The target is a DUF2490 domain-containing protein from Bacteroidales.

Target sequence: MKRFRFLSILAIAMVTLPLMAQSEAGTILELGVEKKLSKKVSVGLDAEWRTRNDCKTTDRWSVGLGADYKPIKNIKLAAGYILLNDHFREDISYNADGSYNNWRPSYWGIRHRIHVSVTGNYKIAKFLNISLRERWQYTYRPETTVDRWDFDNSWWEDKVREAKGKNQLRSRLQVEYDKKHALLTPYASIELYHSWAIEKIRYTVGTNIALSKQHMLSLFYRYQDMHNVAADVYDPDMHYIGVGYKFKF

Starting minibinder sequence: GPLDDFTPEELKRFRRLGPAPPANKGDPDYDPEERERYDRGDRIPHNPNNPEQERALRELLRRLREQKER

Co-folded model of the target and the binder:
Amino acid sequence: MKRFRFLSILAIAMVTLPLMAQSEAGTILELGVEKKLSKKVSVGLDAEWRTRNDCKTTDRWSVGLGADYKPIKNIKLAAGYILLNDHFREDISYNADGSYNNWRPSYWGIRHRIHVSVTGNYKIAKFLNISLRERWQYTYRPETTVDRWDFDNSWWEDKVREAKGKNQLRSRLQVEYDKKHALLTPYASIELYHSWAIEKIRYTVGTNIALSKQHMLSLFYRYQDMHNVAADVYDPDMHYIGVGYKFKF
Amino acid sequence: GPLDDFTPEELKRFRRLGPAPPANKGDPDYDPEERERYDRGDRIPHNPNNPEQERALRELLRRLREQKER
Repeated sequence: MKRFRFLSILAIAMVTLPLMAQSEAGTILELGVEKKLSKKVSVGLDAEWRTRNDCKTTDRWSVGLGADYKPIKNIKLAAGYILLNDHFREDISYNADGSYNNWRPSYWGIRHRIHVSVTGNYKIAKFLNISLRERWQYTYRPETTVDRWDFDNSWWEDKVREAKGKNQLRSRLQVEYDKKHALLTPYASIELYHSWAIEKIRYTVGTNIALSKQHMLSLFYRYQDMHNVAADVYDPDMHYIGVGYKFKF
Repeated sequence: GPLDDFTPEELKRFRRLGPAPPANKGDPDYDPEERERYDRGDRIPHNPNNPEQERALRELLRRLREQKER
């Protein structure tokens, strides 16, 4: 009974993709290094570069570090920190009569993110791995002062962007072809980003390419469905092509 | 000021980001309420369905940003 209701919720989520009027394309480049410290513990460093605006604009750099712990066979705990350097989108506001009011140009700003997660997995017939990851993350944006153009007065002014913290839960379901010694390990996943409402749904299809035990490539397509549940949030949906490389030792 | 690097012709082009000014008093299409709203505002009207206006806005914003970063 409970499994049937859970599968029904996932099926409904997968088929209810909205037809969105606004979307962008981008790329994701991921680089990683992972060190196995023991049979149960691994540590890693990651870097990511991401574009937006049909691949014409750099959206973000990030560098992260983290650790994994496998207390038992099918359970993995993880914690990490990410330093993000985001290219915050411009903001244009309007007066009540529809004329331009203010323009805050895009700018680069730092955010700090910590996260902890638990992942459970179940392997079917030695080649199909199903996993569920539950992650909590907290993202802190320090206060900064940026430029803003006032159309009414035709001058530049200072805009304080106050410090802000955000808690977010991320629930990811993934299915992976995980046959021992296979060159390719195709996978698909859906991930819900939520706090008090679903704010984003991420769909990924891709494959890992095991060039050796130490060198792993990945290639994926990702679609982000932005729900824009907060007032004055108008982030577009995103189509990504991603390439990753990880060195394991 | 920040607009000093723009020619009068460029400023005139940027002011055309919205619809034409309404009729003046004495013209056949004069609407005093429409004219008063226009005259009170020095604002640049937004017209989301005009690609030429969007292009002009983007050039203005690009020029403003370049001046600021000097």

Every structure and outcome here is a prediction, with no binding measurement behind it.

## Step 1: I44Y and K68I

Swapping I44Y and K68I into the starting binder is predicted to be harmful. Loop residue I44 lies against the target's Y100, their backbones hydrogen-bonded, while K68 in helix 3 rests on target W156 and forms a salt bridge with D147. The variant has no reliable placement on the target. Isoleucine cannot keep the salt bridge, but either swap could be responsible.

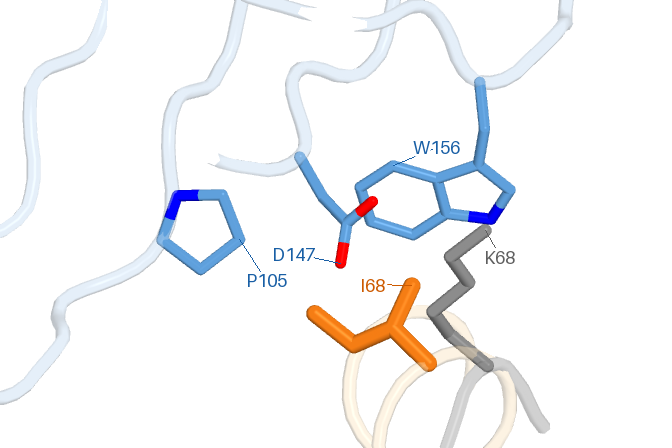
K68I near target P105, D147 and W156, with the old side chain gray, the new one orange and target residues blue. Here and below, any dashes link polar atoms that lie close in one sampled model; the description keeps to bonds found in a majority of the models.

## Step 2: K68Q

On its own, K68Q is expected to hurt. Glutamine is long and polar, but lacks the charge that pairs lysine with target D147, and the modelled complex becomes uncertain. This suggests that positive charge matters here.

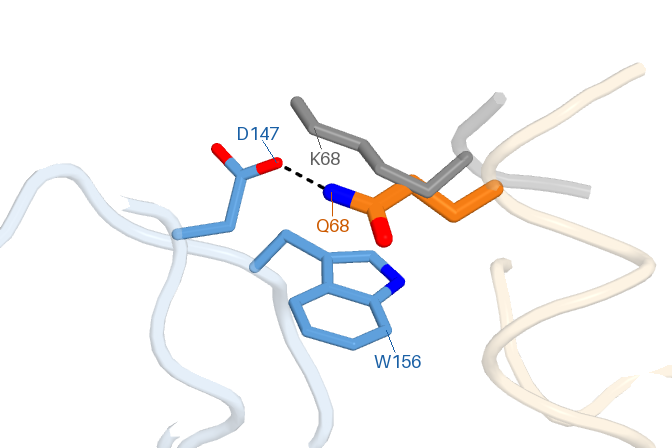
K68Q beside target D147 and W156.

## Step 3: L3V and L64W

Together, L3V and L64W are predicted to be harmful. Both leucines, one in the binder's opening loop and one in helix 3, lean on target W149. No clear binding mode emerges after the swaps. Valine may fall short of that ring, or tryptophan may crowd it.

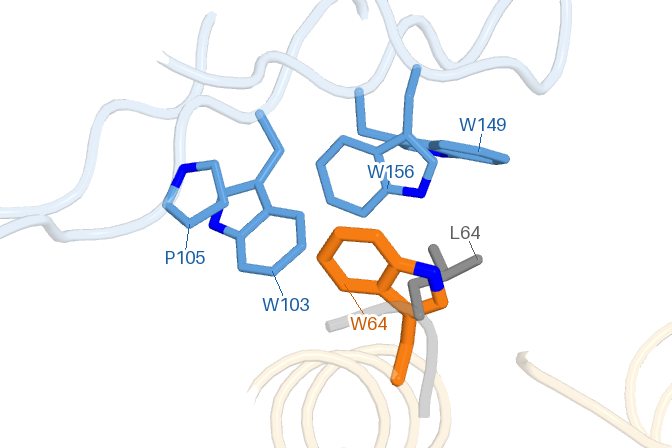
L64W laid onto the earlier pose, among target W103, P105, W149 and W156.

## Step 4: H46G and L61V

The pair H46G and L61V is expected to hurt. The binder's H46 sits against target Y94 and Y100, hydrogen-bonding to the latter, and its L61 meets target W103 and F151. The new contacts are uncertain, but both swaps remove atoms that cover aromatic rings, a plausible cost.

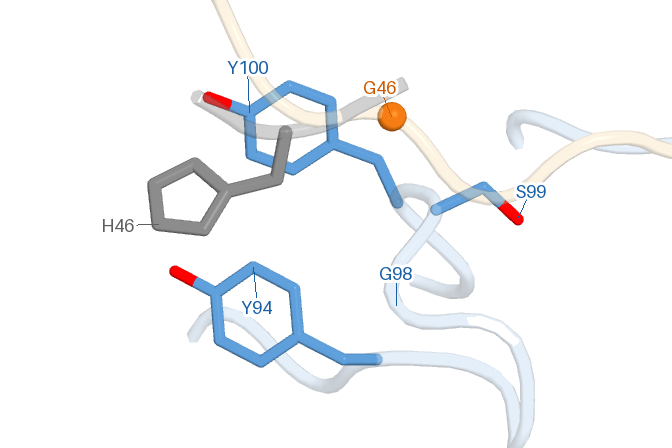
H46G laid onto the earlier pose, near target Y94, G98, S99 and Y100.

## Step 5: L61A

L61A is predicted to be harmful. Alanine keeps only a methyl group where leucine reaches from helix 3 to target W103 and F151, and the binder finds no dependable position. Since alanine suits helices, lost hydrophobic contact is a likelier cause than a weakened helix.

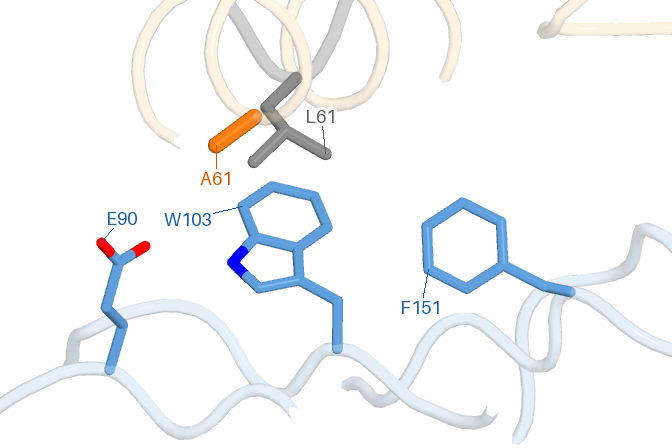
L61A with target E90, W103 and F151.

## Step 6: H46R and L64E

Combining H46R with L64E is expected to hurt, so the starting design remains the current lead. A flexible, charged chain replaces the histidine ring at target Y94 and Y100, and a carboxylate replaces the leucine at target W149. Either may suit those aromatic surfaces poorly, though no trustworthy complex is available to check.

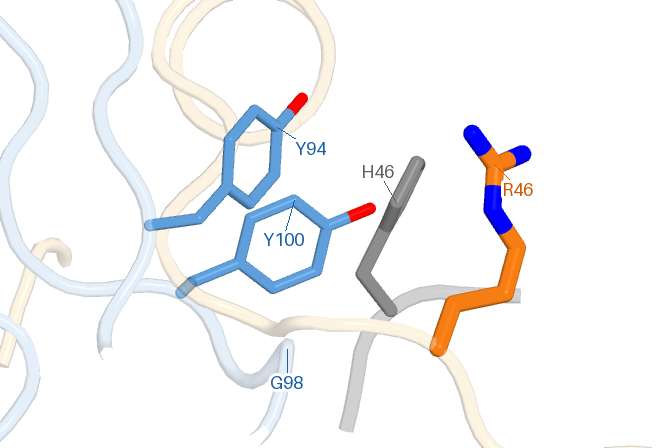
H46R laid onto the earlier pose, near target Y94, G98 and Y100.

## Step 7: K68R

The swap K68R is predicted to be helpful, and this variant becomes the current lead. Like lysine, arginine lies against target D147 and W156 and forms the salt bridge with D147, while the binder shifts on the target. The unchanged partners do not explain the gain. Perhaps the flat guanidinium group is a better match for a carboxylate beside an aromatic ring.

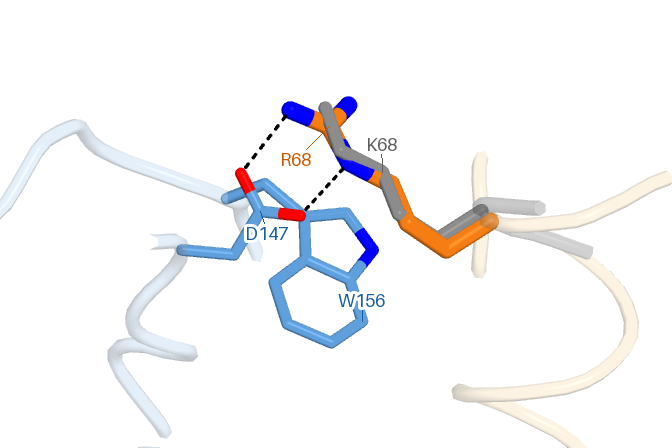
K68R beside target D147 and W156.

## Step 8: R58F and L64I

Added to the current lead, R58F and L64I are expected to hurt badly. In helix 3, R58 pairs with target E90 and L64 touches target W149; the variant cannot be placed with confidence. Phenylalanine gives up the charge, and isoleucine branches near the backbone, which helices favor less. Their effects cannot be separated here.

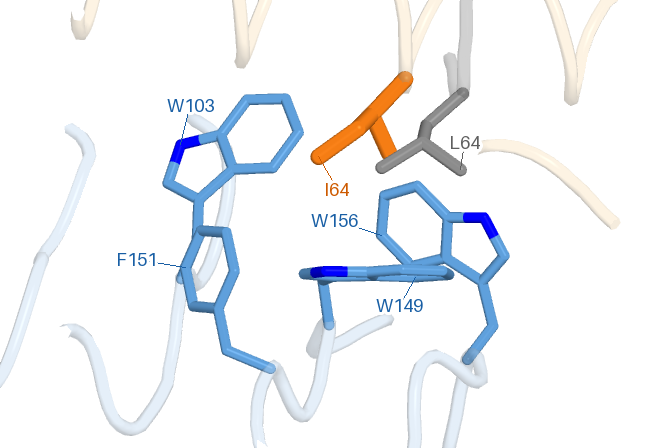
L64I among target W103, W149, F151 and W156.

## Step 9: G41E

G41E is predicted to be very harmful. This loop glycine has no consistent partner on the target, and the variant's binding mode is unclear, so contacts offer no explanation. The loop may need a backbone shape that glycine adopts more easily.

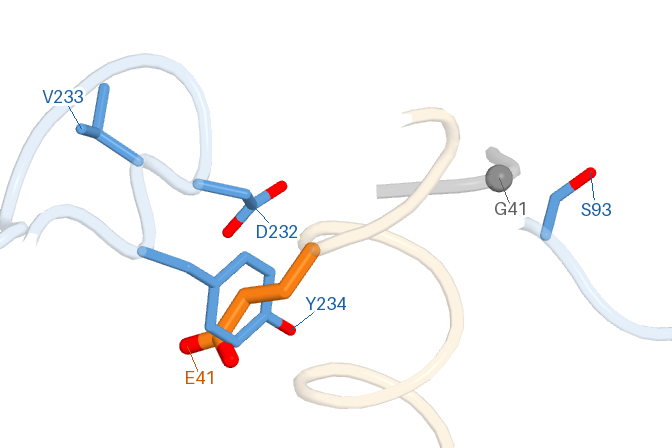
G41E laid onto the earlier pose, with target S93, D232, V233 and Y234.

## Step 10: R40K and L61P

Making R40K and L61P together is expected to hurt greatly. R40 in helix 2 makes no lasting target contact, whereas L61 rests on target W103 in the current lead. No convincing complex results. Proline tends to break helices and is the likelier culprit, although R40K is not tested alone.

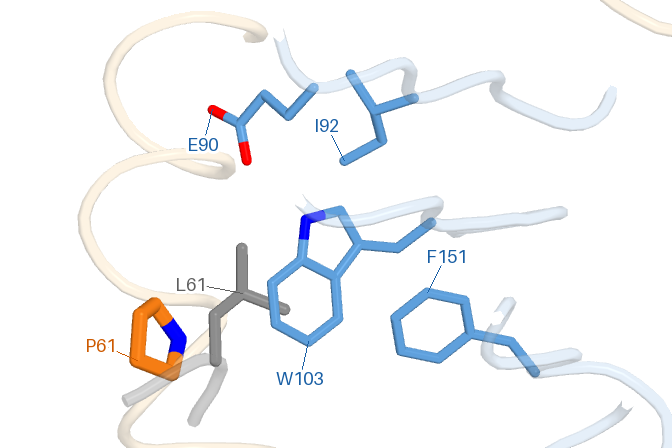
L61P with target E90, I92, W103 and F151.

## Step 11: R68Y

The prediction for R68Y is that it is very harmful. Tyrosine could in principle lie against target W156 as arginine does, but it cannot form the salt bridge with D147, and the binder's placement becomes doubtful. As with glutamine, the missing charge is a likely cause.

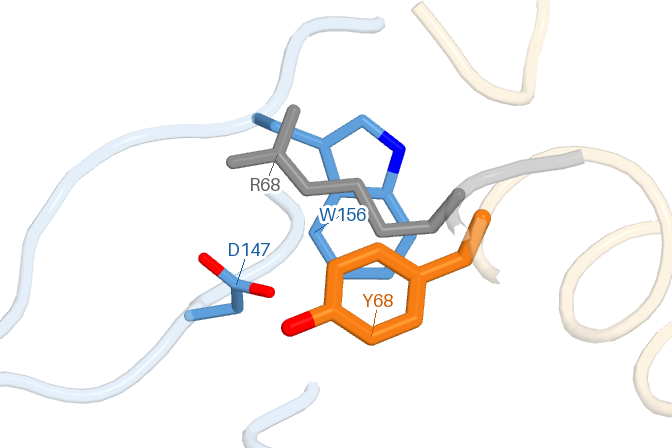
R68Y laid onto the earlier pose, beside target D147 and W156.

## Step 12: Y38S

Y38S is expected to hurt severely. This helix 2 tyrosine has no stable target contact in the current lead, and the serine variant has no settled pose, so the contacts leave the loss unexplained. The ring may support the binder's own fold.

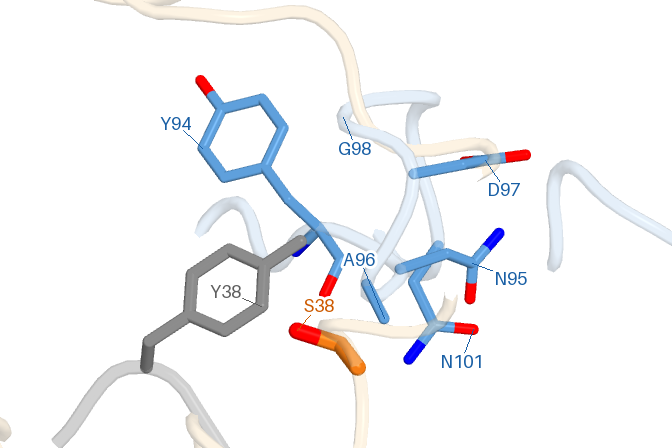
Y38S laid onto the earlier pose, near target Y94, N95, D97 and N101.

## Step 13: D42H and R65K

As a pair, D42H and R65K are predicted to be very harmful. Loop residue D42 has no regular target partner, while R65 in helix 3 lies against target W103. The new arrangement is unresolved. Lysine may cover that ring less well, or the loop may miss its negative charge.

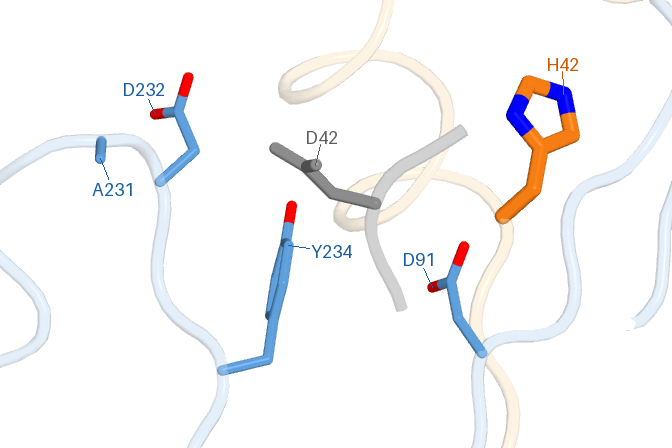
D42H laid onto the earlier pose, with target D91, A231, D232 and Y234.

## Step 14: D42E and N47D

D42E with N47D is expected to help greatly, and both swaps join K68R in the current lead. Neither loop position holds a steady contact with the target, before or after. Instead the binder shifts: its P21 now meets target D152, its Y38 hydrogen-bonds to that same aspartate, and its R43 settles against target S99. The benefit therefore seems indirect, perhaps arising from loop shape or charge, and neither swap can be credited alone.

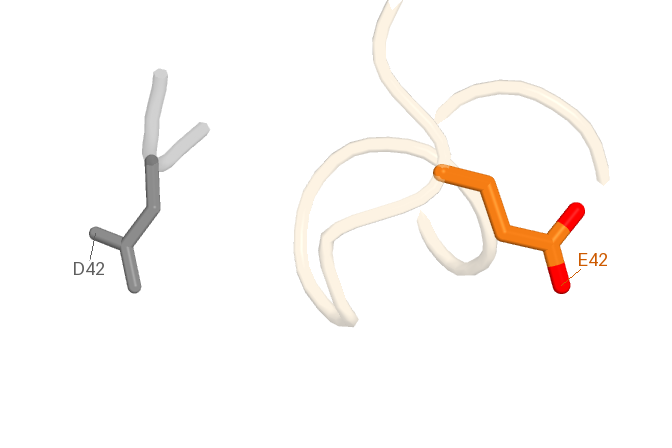
D42E with the old binder laid onto the new pose and no target residue close enough to draw.

## Step 15: L3F

Against the current lead, L3F is predicted to be very harmful. The leucine in the opening loop fits against target W149 and S154, whereas phenylalanine yields no reliable complex. Its larger, rigid ring may not fit the space.

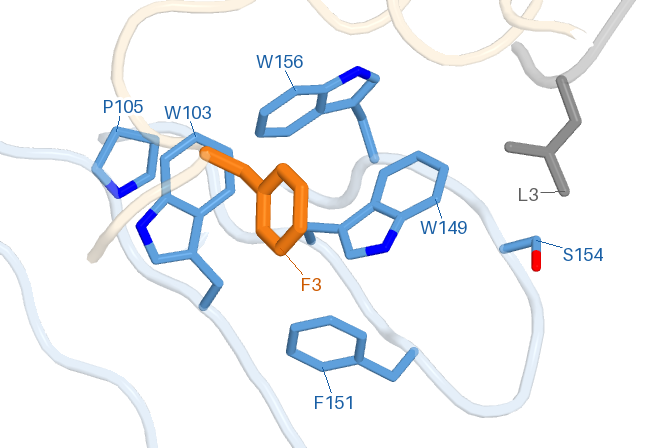
L3F laid onto the earlier pose, near target W149, F151, S154 and W156.

## Step 16: R58K

R58K is predicted to be harmless, but brings no gain and is not kept. Arginine's salt bridge with target E90 disappears, and lysine finds no steady partner in its place. That bridge thus appears dispensable, at least while the position stays positive.

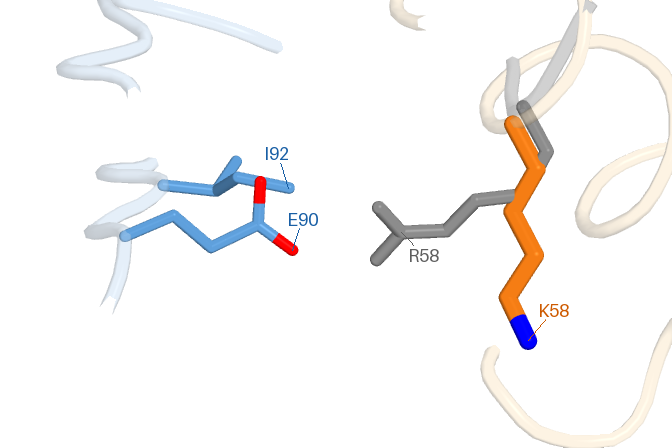
R58K near target E90 and I92.

## Step 17: Q53V

Q53V is expected neither to help nor to hurt, and the current lead stands. At this helix 3 position, glutamine and valine both merely graze target Y100. Elsewhere, binder P19 gains contact with target F151 while binder P21 loses target D152, changes that may offset each other.

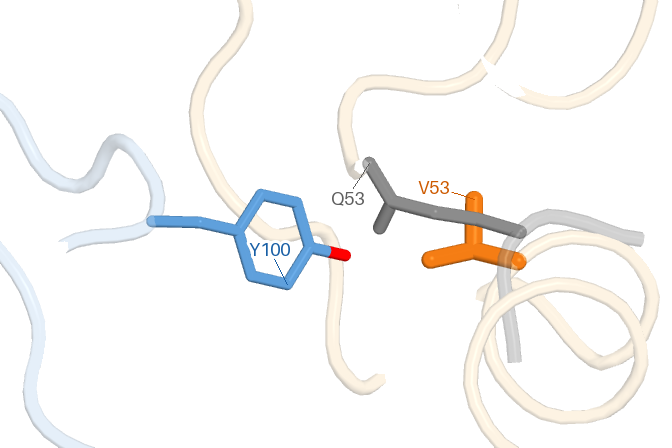
Q53V beside target Y100.

## Step 18: R35N and L61F

The combination of R35N and L61F is expected to hurt badly and is not kept. R35 in helix 2 only brushes target D152, while L61 nestles against target W103 and F151. The variant's position is uncertain. Phenylalanine may overcrowd those rings, though R35N could contribute too.

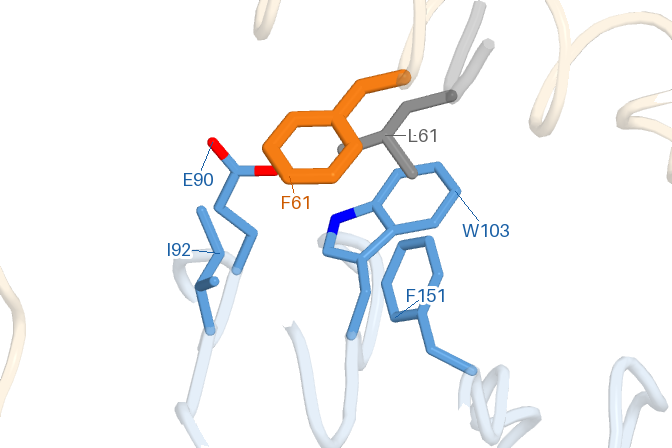
L61F with target E90, I92, W103 and F151.

## What this target wants from a binder

The best design comes from step 14. It carries D42E, N47D and K68R, which together are predicted to be very helpful relative to the start.

Final sequence: GPLDDFTPEELKRFRRLGPAPPANKGDPDYDPEERERYDRGERIPHDPNNPEQERALRELLRRLREQRER

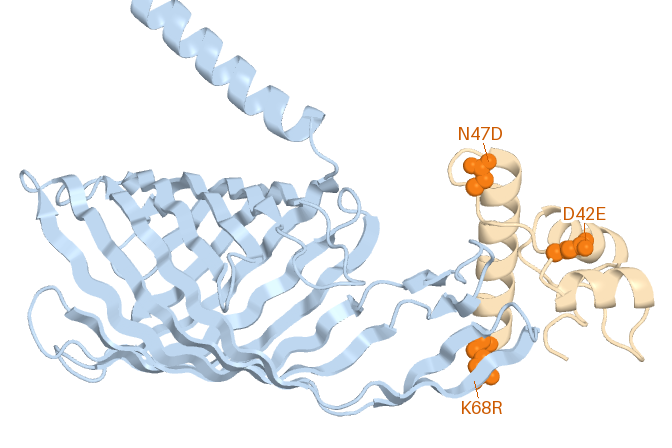
The whole final complex, with the target pale blue, the binder pale orange and side chains that differ from the start as orange spheres.

The predictions favor leucine-sized hydrophobic side chains on the target's aromatic surface: binder L3 and L64 on W149, L57 on Y100 and F151, and L61 on W103 and F151. Shrinking L61 or enlarging L3 is expected to hurt. Every variant altering L64, or the H46 that meets target Y94 and Y100, also fares worse, though always alongside another swap.

Among the polar contacts, the predictions favor a positive side chain at binder position 68, preferably arginine, facing target D147 and W156. In the final model, binder Y38 and R43 engage target D152, and binder R65 hydrogen-bonds to target S106. Binder position 58 tolerates lysine, and position 53 tolerates valine.

Away from direct contact, the predictions favor E42 and D47 together in the binder's loop, with G41 retained. They argue against neutral residues at 68, against trimming Y38 to serine, and against assuming that a residue is free to change because it does not touch the target.